# Designing a minibinder against the TctD transcriptional regulator

A phenylalanine stood out from one helix of the target, offering a broad aromatic surface for a binder to cover. The target was the TctD transcriptional regulator from Nemaliophycidae, and the binder was a helical miniprotein of 63 residues. No binding measurements lie behind this account: every structure and every effect was predicted.

Target sequence: MPDQILLVDNDKALVFSISQYLVNEGFIVETANSVENGMKFLISNKPALIISDILMPQQDGYYFIKKIKSSEQYSNVPFIFISAKGMTSDRICGYKLGCQHYITKPFDPEELLAIIKSLLAYARVCTHFVDEKTNSMESIFNNNQQLLVSPLEYEVLKCVLEGMTNKEIADILKFTIRNVEKYVSRLLSKTDTKNRTHLAQYCYQHKIKVKRANDGNRTRE

Starting binder: PSDEFLDEMEERLREVEENRDDITSIKFLIRVMRDKVEKYGNERALRLLERAEKVLAEVEAAQ

Computed backbone of the complex, before any changes:
């Protein structure tokens, strides 16, 4: 499924042009010309990412992010400000309210696209981490032995079995090397193995299958 | 692209031609129009692209 983006800005030319650009890049884009209309969309929808201007009549972008970040349902949705307000104090205010990125106008389309892709990749990682804590466990079954791993442990395990170094795993999964070490350590503990080599041997001997359907990243021609 | 899409594109371009401070919108319009010209070869889209590129060039030269 293509990721859905909510774009809130009262500048008609900008809203149209950004939305069409992002649609061409493979996103579903919902647009709103006010905070009120953006909130109406959110009543029955959860976008993968929100982009908002700050300077809007009636209710500004600061009001909007406060409403989003106070909501249990939407507080984990990445939020980008785009704004003509470029002073350091303005940017700090935006970050304190919880925005993931603040882009000062004018900016190039490729910059926005790169930021969106980066935040969506990070959000997928965070979603798997939350699923681990709530009830989203992968069951690895082989030889009547069940190994329960979190989605993030599963991704790290997959990379380890492919022979990747911690640095390579960190680069691919957008983790720090320290975080990768943490997940490897958890896997070692769960399998009662003392190093990466023994972990790989454990999985190989128990014929542990590592599988995940990958249908979330369609390429447009 | 449809005539309705090109009509809206042209209207957005007129707004940008009237308010040349909106450099970001011009840059996005250019990328969108280039995509349509490359995919469909539409002559109207090409003329709109040329108009948008002219506006950007004039704005950048004035800086």
């Amino acid at each position: 499924m293509p990721d859905q983006i909510l774009l809130v800005d009262n500048d008609k030319a900008l809203v149209f042009s950004i939305s069409q650009y992002l649609v061409n890049e493979g996103f579903i884009v919902e647009t709103a010309n006010s905070v009120e209309n953006g909130m109406k969309f959110l009543i029955s929808n959860k976008p993968a990412l929100i982009i908002s201007d700050i300077l809007m009549p009636q209710q500004d972008g600061y009001y909007f992010i406060k409403k989003i970040k106070s909501s249990e349902q939407y507080s984990n949705v990445p939020f980008i400000f785009i704004s003509a307000k470029g002073m350091t104090s303005d940017r700090i205010c935006g970050y304190k309210l919880g925005c993931q990125h603040y882009i000062t106008k004018p900016f190039d389309p490729e910059e926005l696209l790169a930021i969106i892709k980066s935040l969506l990749a990070y959000a997928r990682v965070c979603t798997h981490f939350v699923d681990e804590k709530t009830n989203s466990m992968e069951s690895i079954f082989n030889n009547n032995q069940q190994l329960l791993v979190s989605p993030l442990e599963y991704e790290v395990l997959k990379c380890v079995l492919e022979g990747m170094t911690n640095k390579e795993i960190a680069d691919i999964l957008k983790f720090t090397i320290r975080n990768v070490e943490k997940y490897v350590s958890r896997l070692l503990s769960k399998t009662d193995t003392k190093n990466r080599t023994h972990l790989a041997q454990y999985c190989y001997q128990h014929k542990i299958k590592v599988k995940r359907a990958n249908d979330g990243n369609r390429t447009r021609e | 692209p449809s005539d309705e899409f090109l009509d809206e594109m042209e209207e957005r371009l007129r707004e940008v031609e009237e308010n040349r401070d909106d450099i970001t919108s011009i840059k996005f319009l250019i990328r969108v129009m280039r995509d349509k010209v490359e995919k469909y070869g539409n002559e109207r889209a090409l003329r709109l692209l040329e108009r948008a590129e002219k506006v950007l060039a004039e704005v950048e030269a004035a800086q």

That phenylalanine, target F16, lay against the binder's first helix. The second helix ran across target L14, S17 and Y21 and alongside the stretch from P106 to E110. Each step made a pair of substitutions in the template, meaning the best design so far, and was judged against it.

## The cover over F16 and the central aromatic contact

Step 1 was E8N+R12Y, both in the first helix. Binder E8 had rested on target F16, and R12 on target K12, A13 and F16. With the pair in the sequence, predicted affinity was lower. N8 and Y12 touched the same residues as their predecessors, so the contacts did not explain the loss.

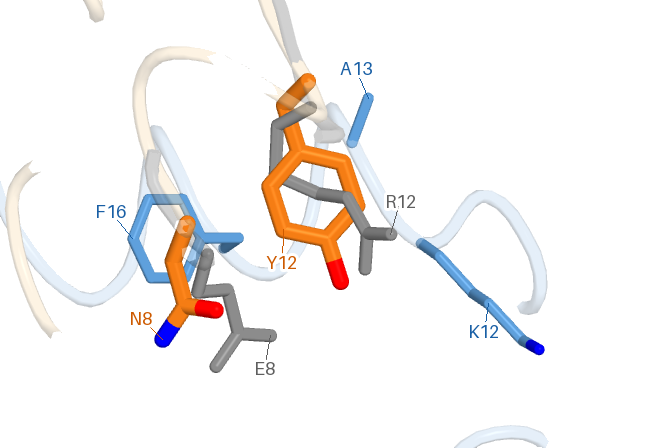
E8N+R12Y beside target K12, A13 and F16, with old side chains gray, new ones orange and target residues blue. Here and below, any dashes link polar atoms that lie close in one sampled model; the text follows the consensus of the predictions, so the two can differ.

Step 2, R12I+F28W, changed R12 again, along with the central residue of the second helix. Binder F28 had nestled among target S17, I18, Y21, F107, P109 and L112. Modelled affinity fell far below the template's, and the binder could not be placed reliably. Tryptophan may have been too large for this mostly hydrophobic pocket, although I12 could have contributed.

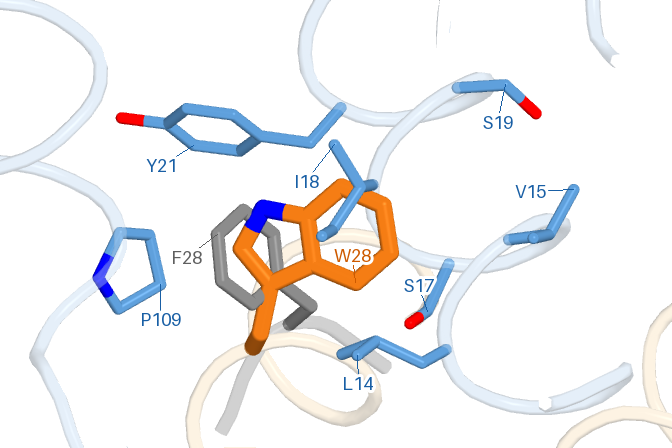
F28W overlaid on the earlier pose, among target residues including S17, I18, Y21 and P109.

Step 3 was E8W+S25N. Binder E8 had touched target F16, while S25 lay against target A13 and L14 and hydrogen-bonded to the L14 backbone. The predicted consequence was greatly weakened binding, with no trustworthy pose. Both replacements added bulk, and a serine so near the target's backbone may have left little spare room.

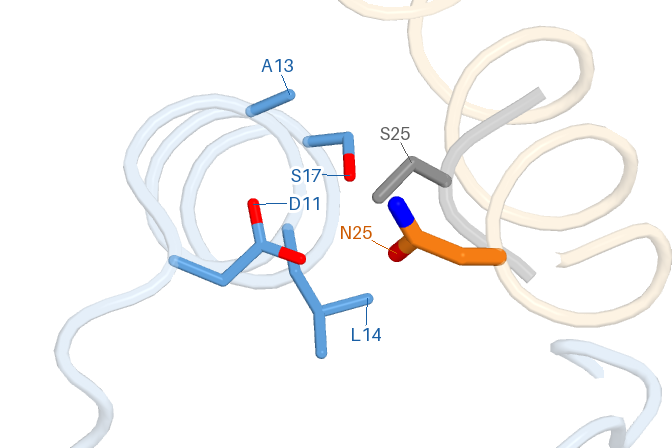
S25N overlaid on the earlier pose, near target D11, A13, L14 and S17.

Step 4 introduced E15Y+R31K. Binder E15 had only grazed target K12 and A13, whereas R31 lay on target Y21 and P109 and formed a salt bridge with E110. The binder bearing this pair was expected to stick far worse than the template, and its position became uncertain. Lysine kept the charge but lacked arginine's reach and flat guanidinium group. That was a possible cause, though inseparable from the new tyrosine.

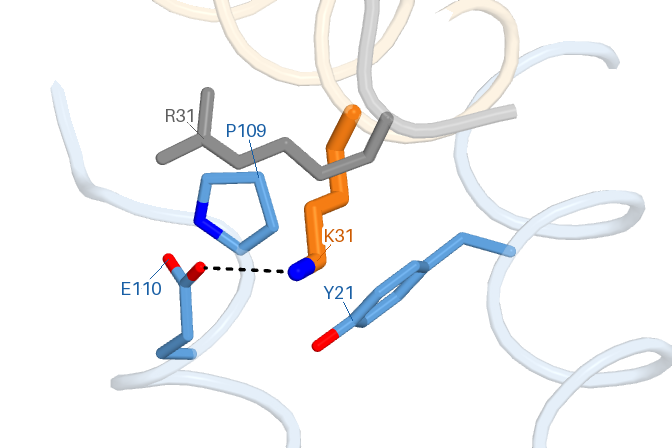
R31K beside target Y21, P109 and E110.

Step 5 was F5Q+E8L. Both old residues had covered target F16, and binder F5 also reached target Q20. When these substitutions were introduced, computed binding weakened. L8 still met F16, but Q5 made no lasting contact, and binder S25 slipped off target A13. Losing the packing between two aromatic rings was a plausible reason.

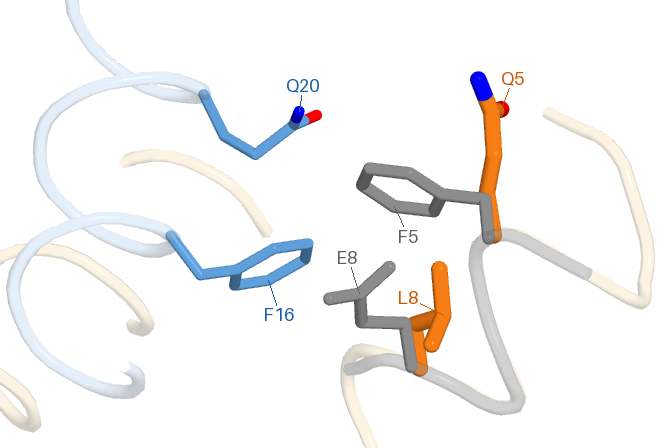
F5Q+E8L beside target F16 and Q20.

## The surface around Y21 and the acidic rim

Step 6, R12W+R31D, removed the arginine over target K12, A13 and F16 and the one bridging to target E110. With both substitutions present, predicted affinity was much lower, and no dependable pose emerged. Aspartate would have faced E110 with a like charge, and tryptophan may have crowded the first helix's contact.

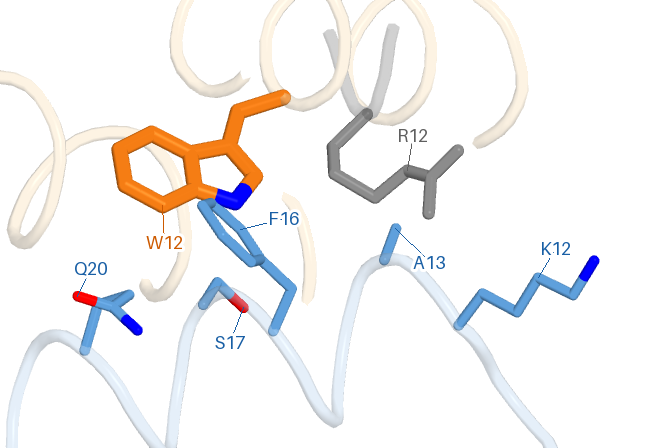
R12W overlaid on the earlier pose, near target K12, A13, F16, S17 and Q20.

Step 7 was E8Y+F28I, changing a binder residue on target F16 and the ring in the pocket beside target Y21. Modelled affinity decreased sharply relative to the template, and the complex was poorly defined. A shorter, branched isoleucine probably could not fill the pocket as phenylalanine had, though Y8 was not tested separately.

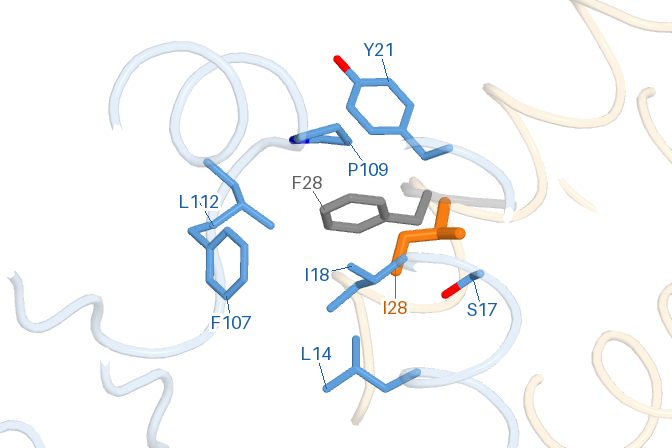
F28I overlaid on the earlier pose, among target residues including I18, Y21, F107, P109 and L112.

Step 8 introduced K27Y+R31A. Binder K27 had lain against target D108 and P109, forming a salt bridge with D108, while R31 paired with target E110. The computed result was a severe weakening of binding, without a credible pose. Neither replacement was charged, which suggested that this acidic rim needed positive partners.

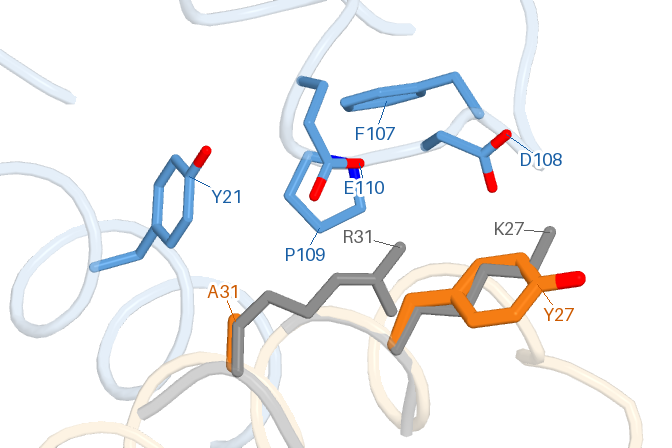
K27Y+R31A overlaid on the earlier pose, near target Y21, F107, D108, P109 and E110.

Step 9 was E8L+V32Y. Binder E8 had touched target F16, and V32 sat against target Q20 and Y21. This binder was predicted to hold the target far less well than the template did, and its placement was unresolved. L8 had been compatible with a defined pose in step 5, so suspicion fell on the large tyrosine in a space that had fitted valine.

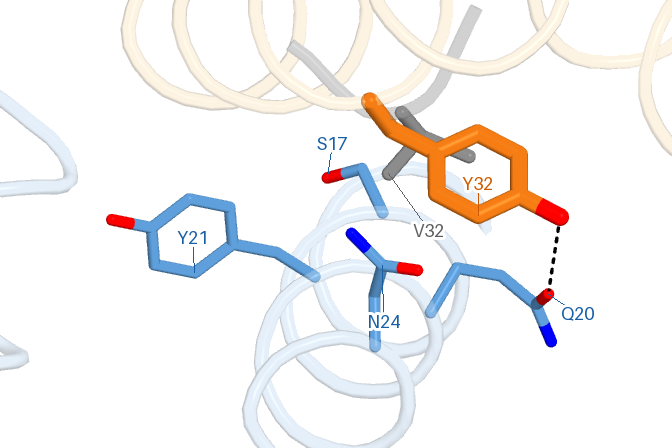
V32Y beside target S17, Q20, Y21 and N24.

## The connecting loop and the second helix

Step 10 was R12M+D22N. Binder R12 had packed on target K12, A13 and F16, and D22, in the loop between the helices, sat near the like-charged target D11. When the pair was introduced, predicted binding improved greatly, and this design became the template.

N22 now hydrogen-bonded to D11, while M12 only brushed target F16 and Q20. The first helix's contacts also shifted: binder F5 lost F16 and Q20, E8 lost F16, E11 and E15 gained F16, and N19 met target A13. Exchanging repulsion for a hydrogen bond was an attractive explanation, since an amide can donate to a carboxylate. Methionine also removed a positive charge near target K12, however, and neither substitution could be credited alone.

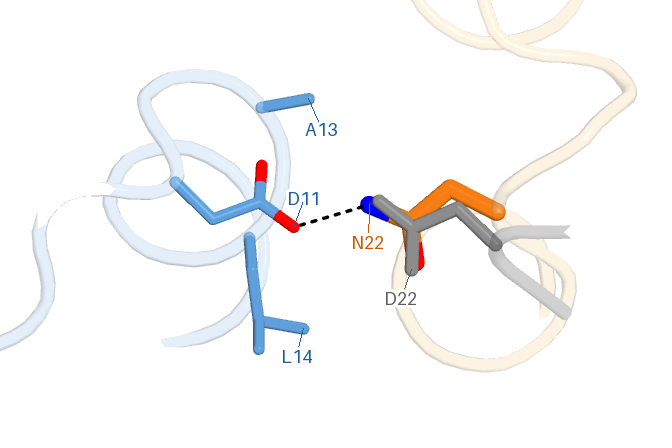
D22N beside target D11, A13 and L14.

Step 11, F28D+R31H, replaced the binder's pocket-filling ring and its partner for target E110. With these in the sequence, expected affinity was far below the new template's, and no reliable pose was found. Burying a carboxylate among hydrophobic residues would have been costly, and the shorter, mostly neutral histidine was unlikely to keep the salt bridge.

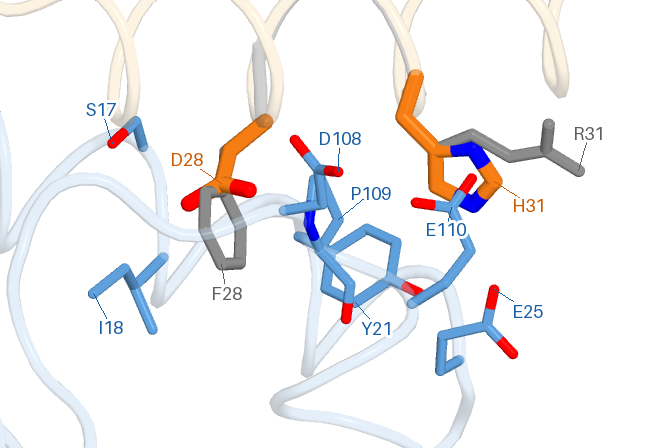
F28D+R31H overlaid on the earlier pose, near target residues including I18, Y21, D108, P109 and E110.

Step 12 was S25R+V32L. In this template, binder S25 touched target L14 and hydrogen-bonded to S17 and the A13 backbone, while V32 met target Q20, Y21 and N24. Modelled affinity dropped steeply. R25 nevertheless kept those hydrogen bonds, and L32 retained Q20 and Y21 but lost N24. Binder K27 gained packing on target D108, while E11, E15 and N19 lost their new contacts. The two larger side chains may have disturbed the seating of the helices.

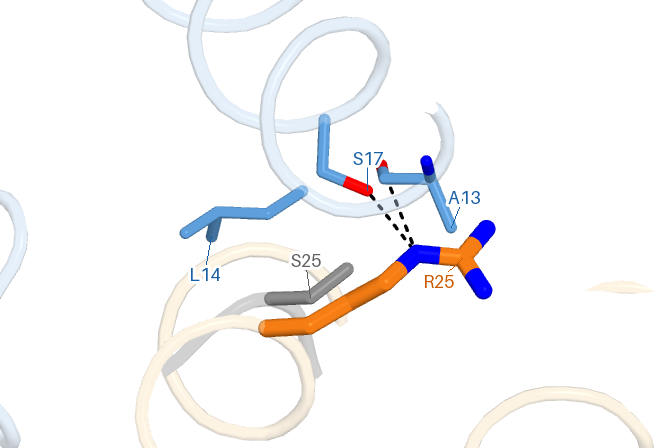
S25R beside target A13, L14 and S17.

## The two ends of the helical contact

Step 13 introduced S25A+D35R. Binder S25 had made the hydrogen bonds just described, and D35 had hydrogen-bonded to target N24 while lying near the like-charged target E25. The predicted outcome was roughly preserved binding, and the template stayed. A25 packed on target A13 and L14, and R35 formed a salt bridge with target E25. However, binder F28, L29 and V32 lost touch with target D108, Q20 and N24, respectively, so gains and losses may have cancelled.

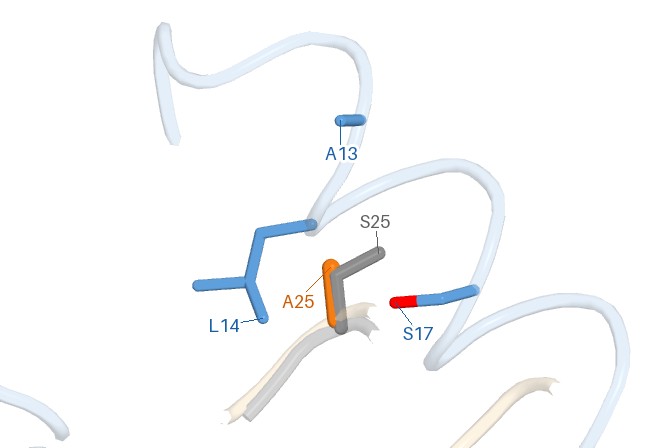
S25A, from the pair with D35R, beside target A13, L14 and S17.

Step 14 was S25A+D35I, again removing the binder's hydrogen bonds to target A13, S17 and N24. This binder was expected to stick better than the template, and it took over that role. A25 packed on target A13 and L14, and I35 on target N24. Binder F5 regained target Q20, and E8 and M9 settled on F16, while E11, E15 and N19 gave up their packing contacts.

Because steps 13 and 14 differed only at position 35, the predictions preferred isoleucine to arginine there. Both removed the repulsion from target E25, but compact nonpolar packing apparently suited this edge better than a long, flexible salt bridge. Alanine's own contribution remained unknown.

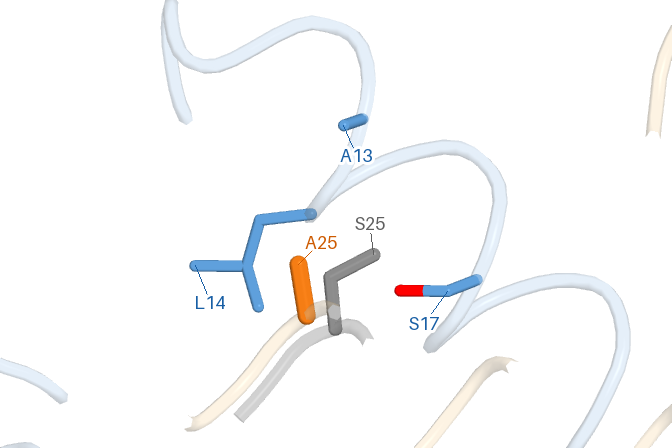
S25A, from the pair with D35I, beside target A13, L14 and S17.

Step 15 was F5M+K39E. Binder F5 had packed on target F16 and Q20, whereas K39 had no steady contact. When these were introduced, computed binding weakened, and the template was kept. Neither new residue engaged the target consistently. Binder E8 and M9 left F16, and M12 moved from target K12 to Q20, while E15 met F16 and N19 met A13. As in step 5, losing the ring may have loosened the first helix, although the charge reversal could also have mattered.

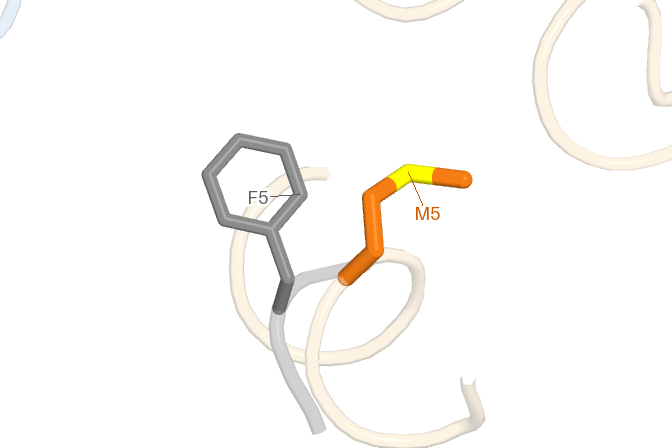
F5M, with the old binder overlaid on the new pose and no target residue near enough to be drawn.

## What the target asked of a binder

The best design came from step 14 and carried R12M+D22N+S25A+D35I. It was predicted to bind far better than the starting binder, with a confidently modelled interface.

Its sequence: PSDEFLDEMEEMLREVEENRDNITAIKFLIRVMRIKVEKYGNERALRLLERAEKVLAEVEAAQ

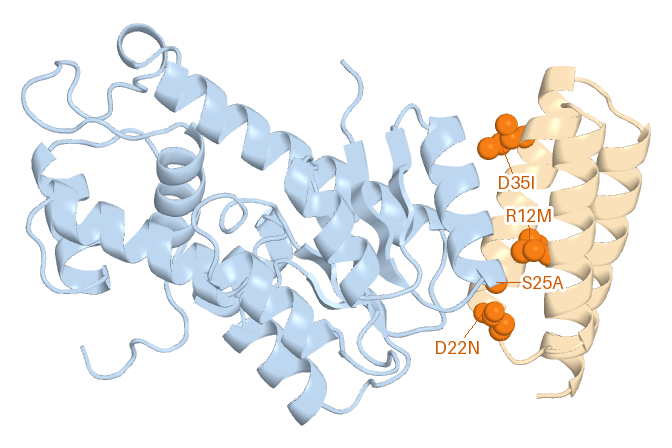
The whole final complex, with the target pale blue, the binder pale orange and side chains that differ from the start as orange spheres.

The predictions favored a core built on binder F28 in the pocket beside target Y21, flanked by K27 and R31 facing the acidic D108 and E110. Binder F5, E8, M9 and M12 covered target F16, and E15 paired with target K12. Binder I23, T24 and L29 completed the surface, with T24 hydrogen-bonding to the target F107 backbone, but these were never varied.

At the edges, the favored designs had a neutral hydrogen-bond donor at binder position 22, a small residue at 25, valine at 32 and a compact hydrophobic side chain at 35. The predictions argued against acids facing the target's acids, added bulk at 25 or 32, aromatic rings at 12, and replacing F5, K27, F28 or R31. Since substitutions always came in pairs, most of these preferences remained inferences.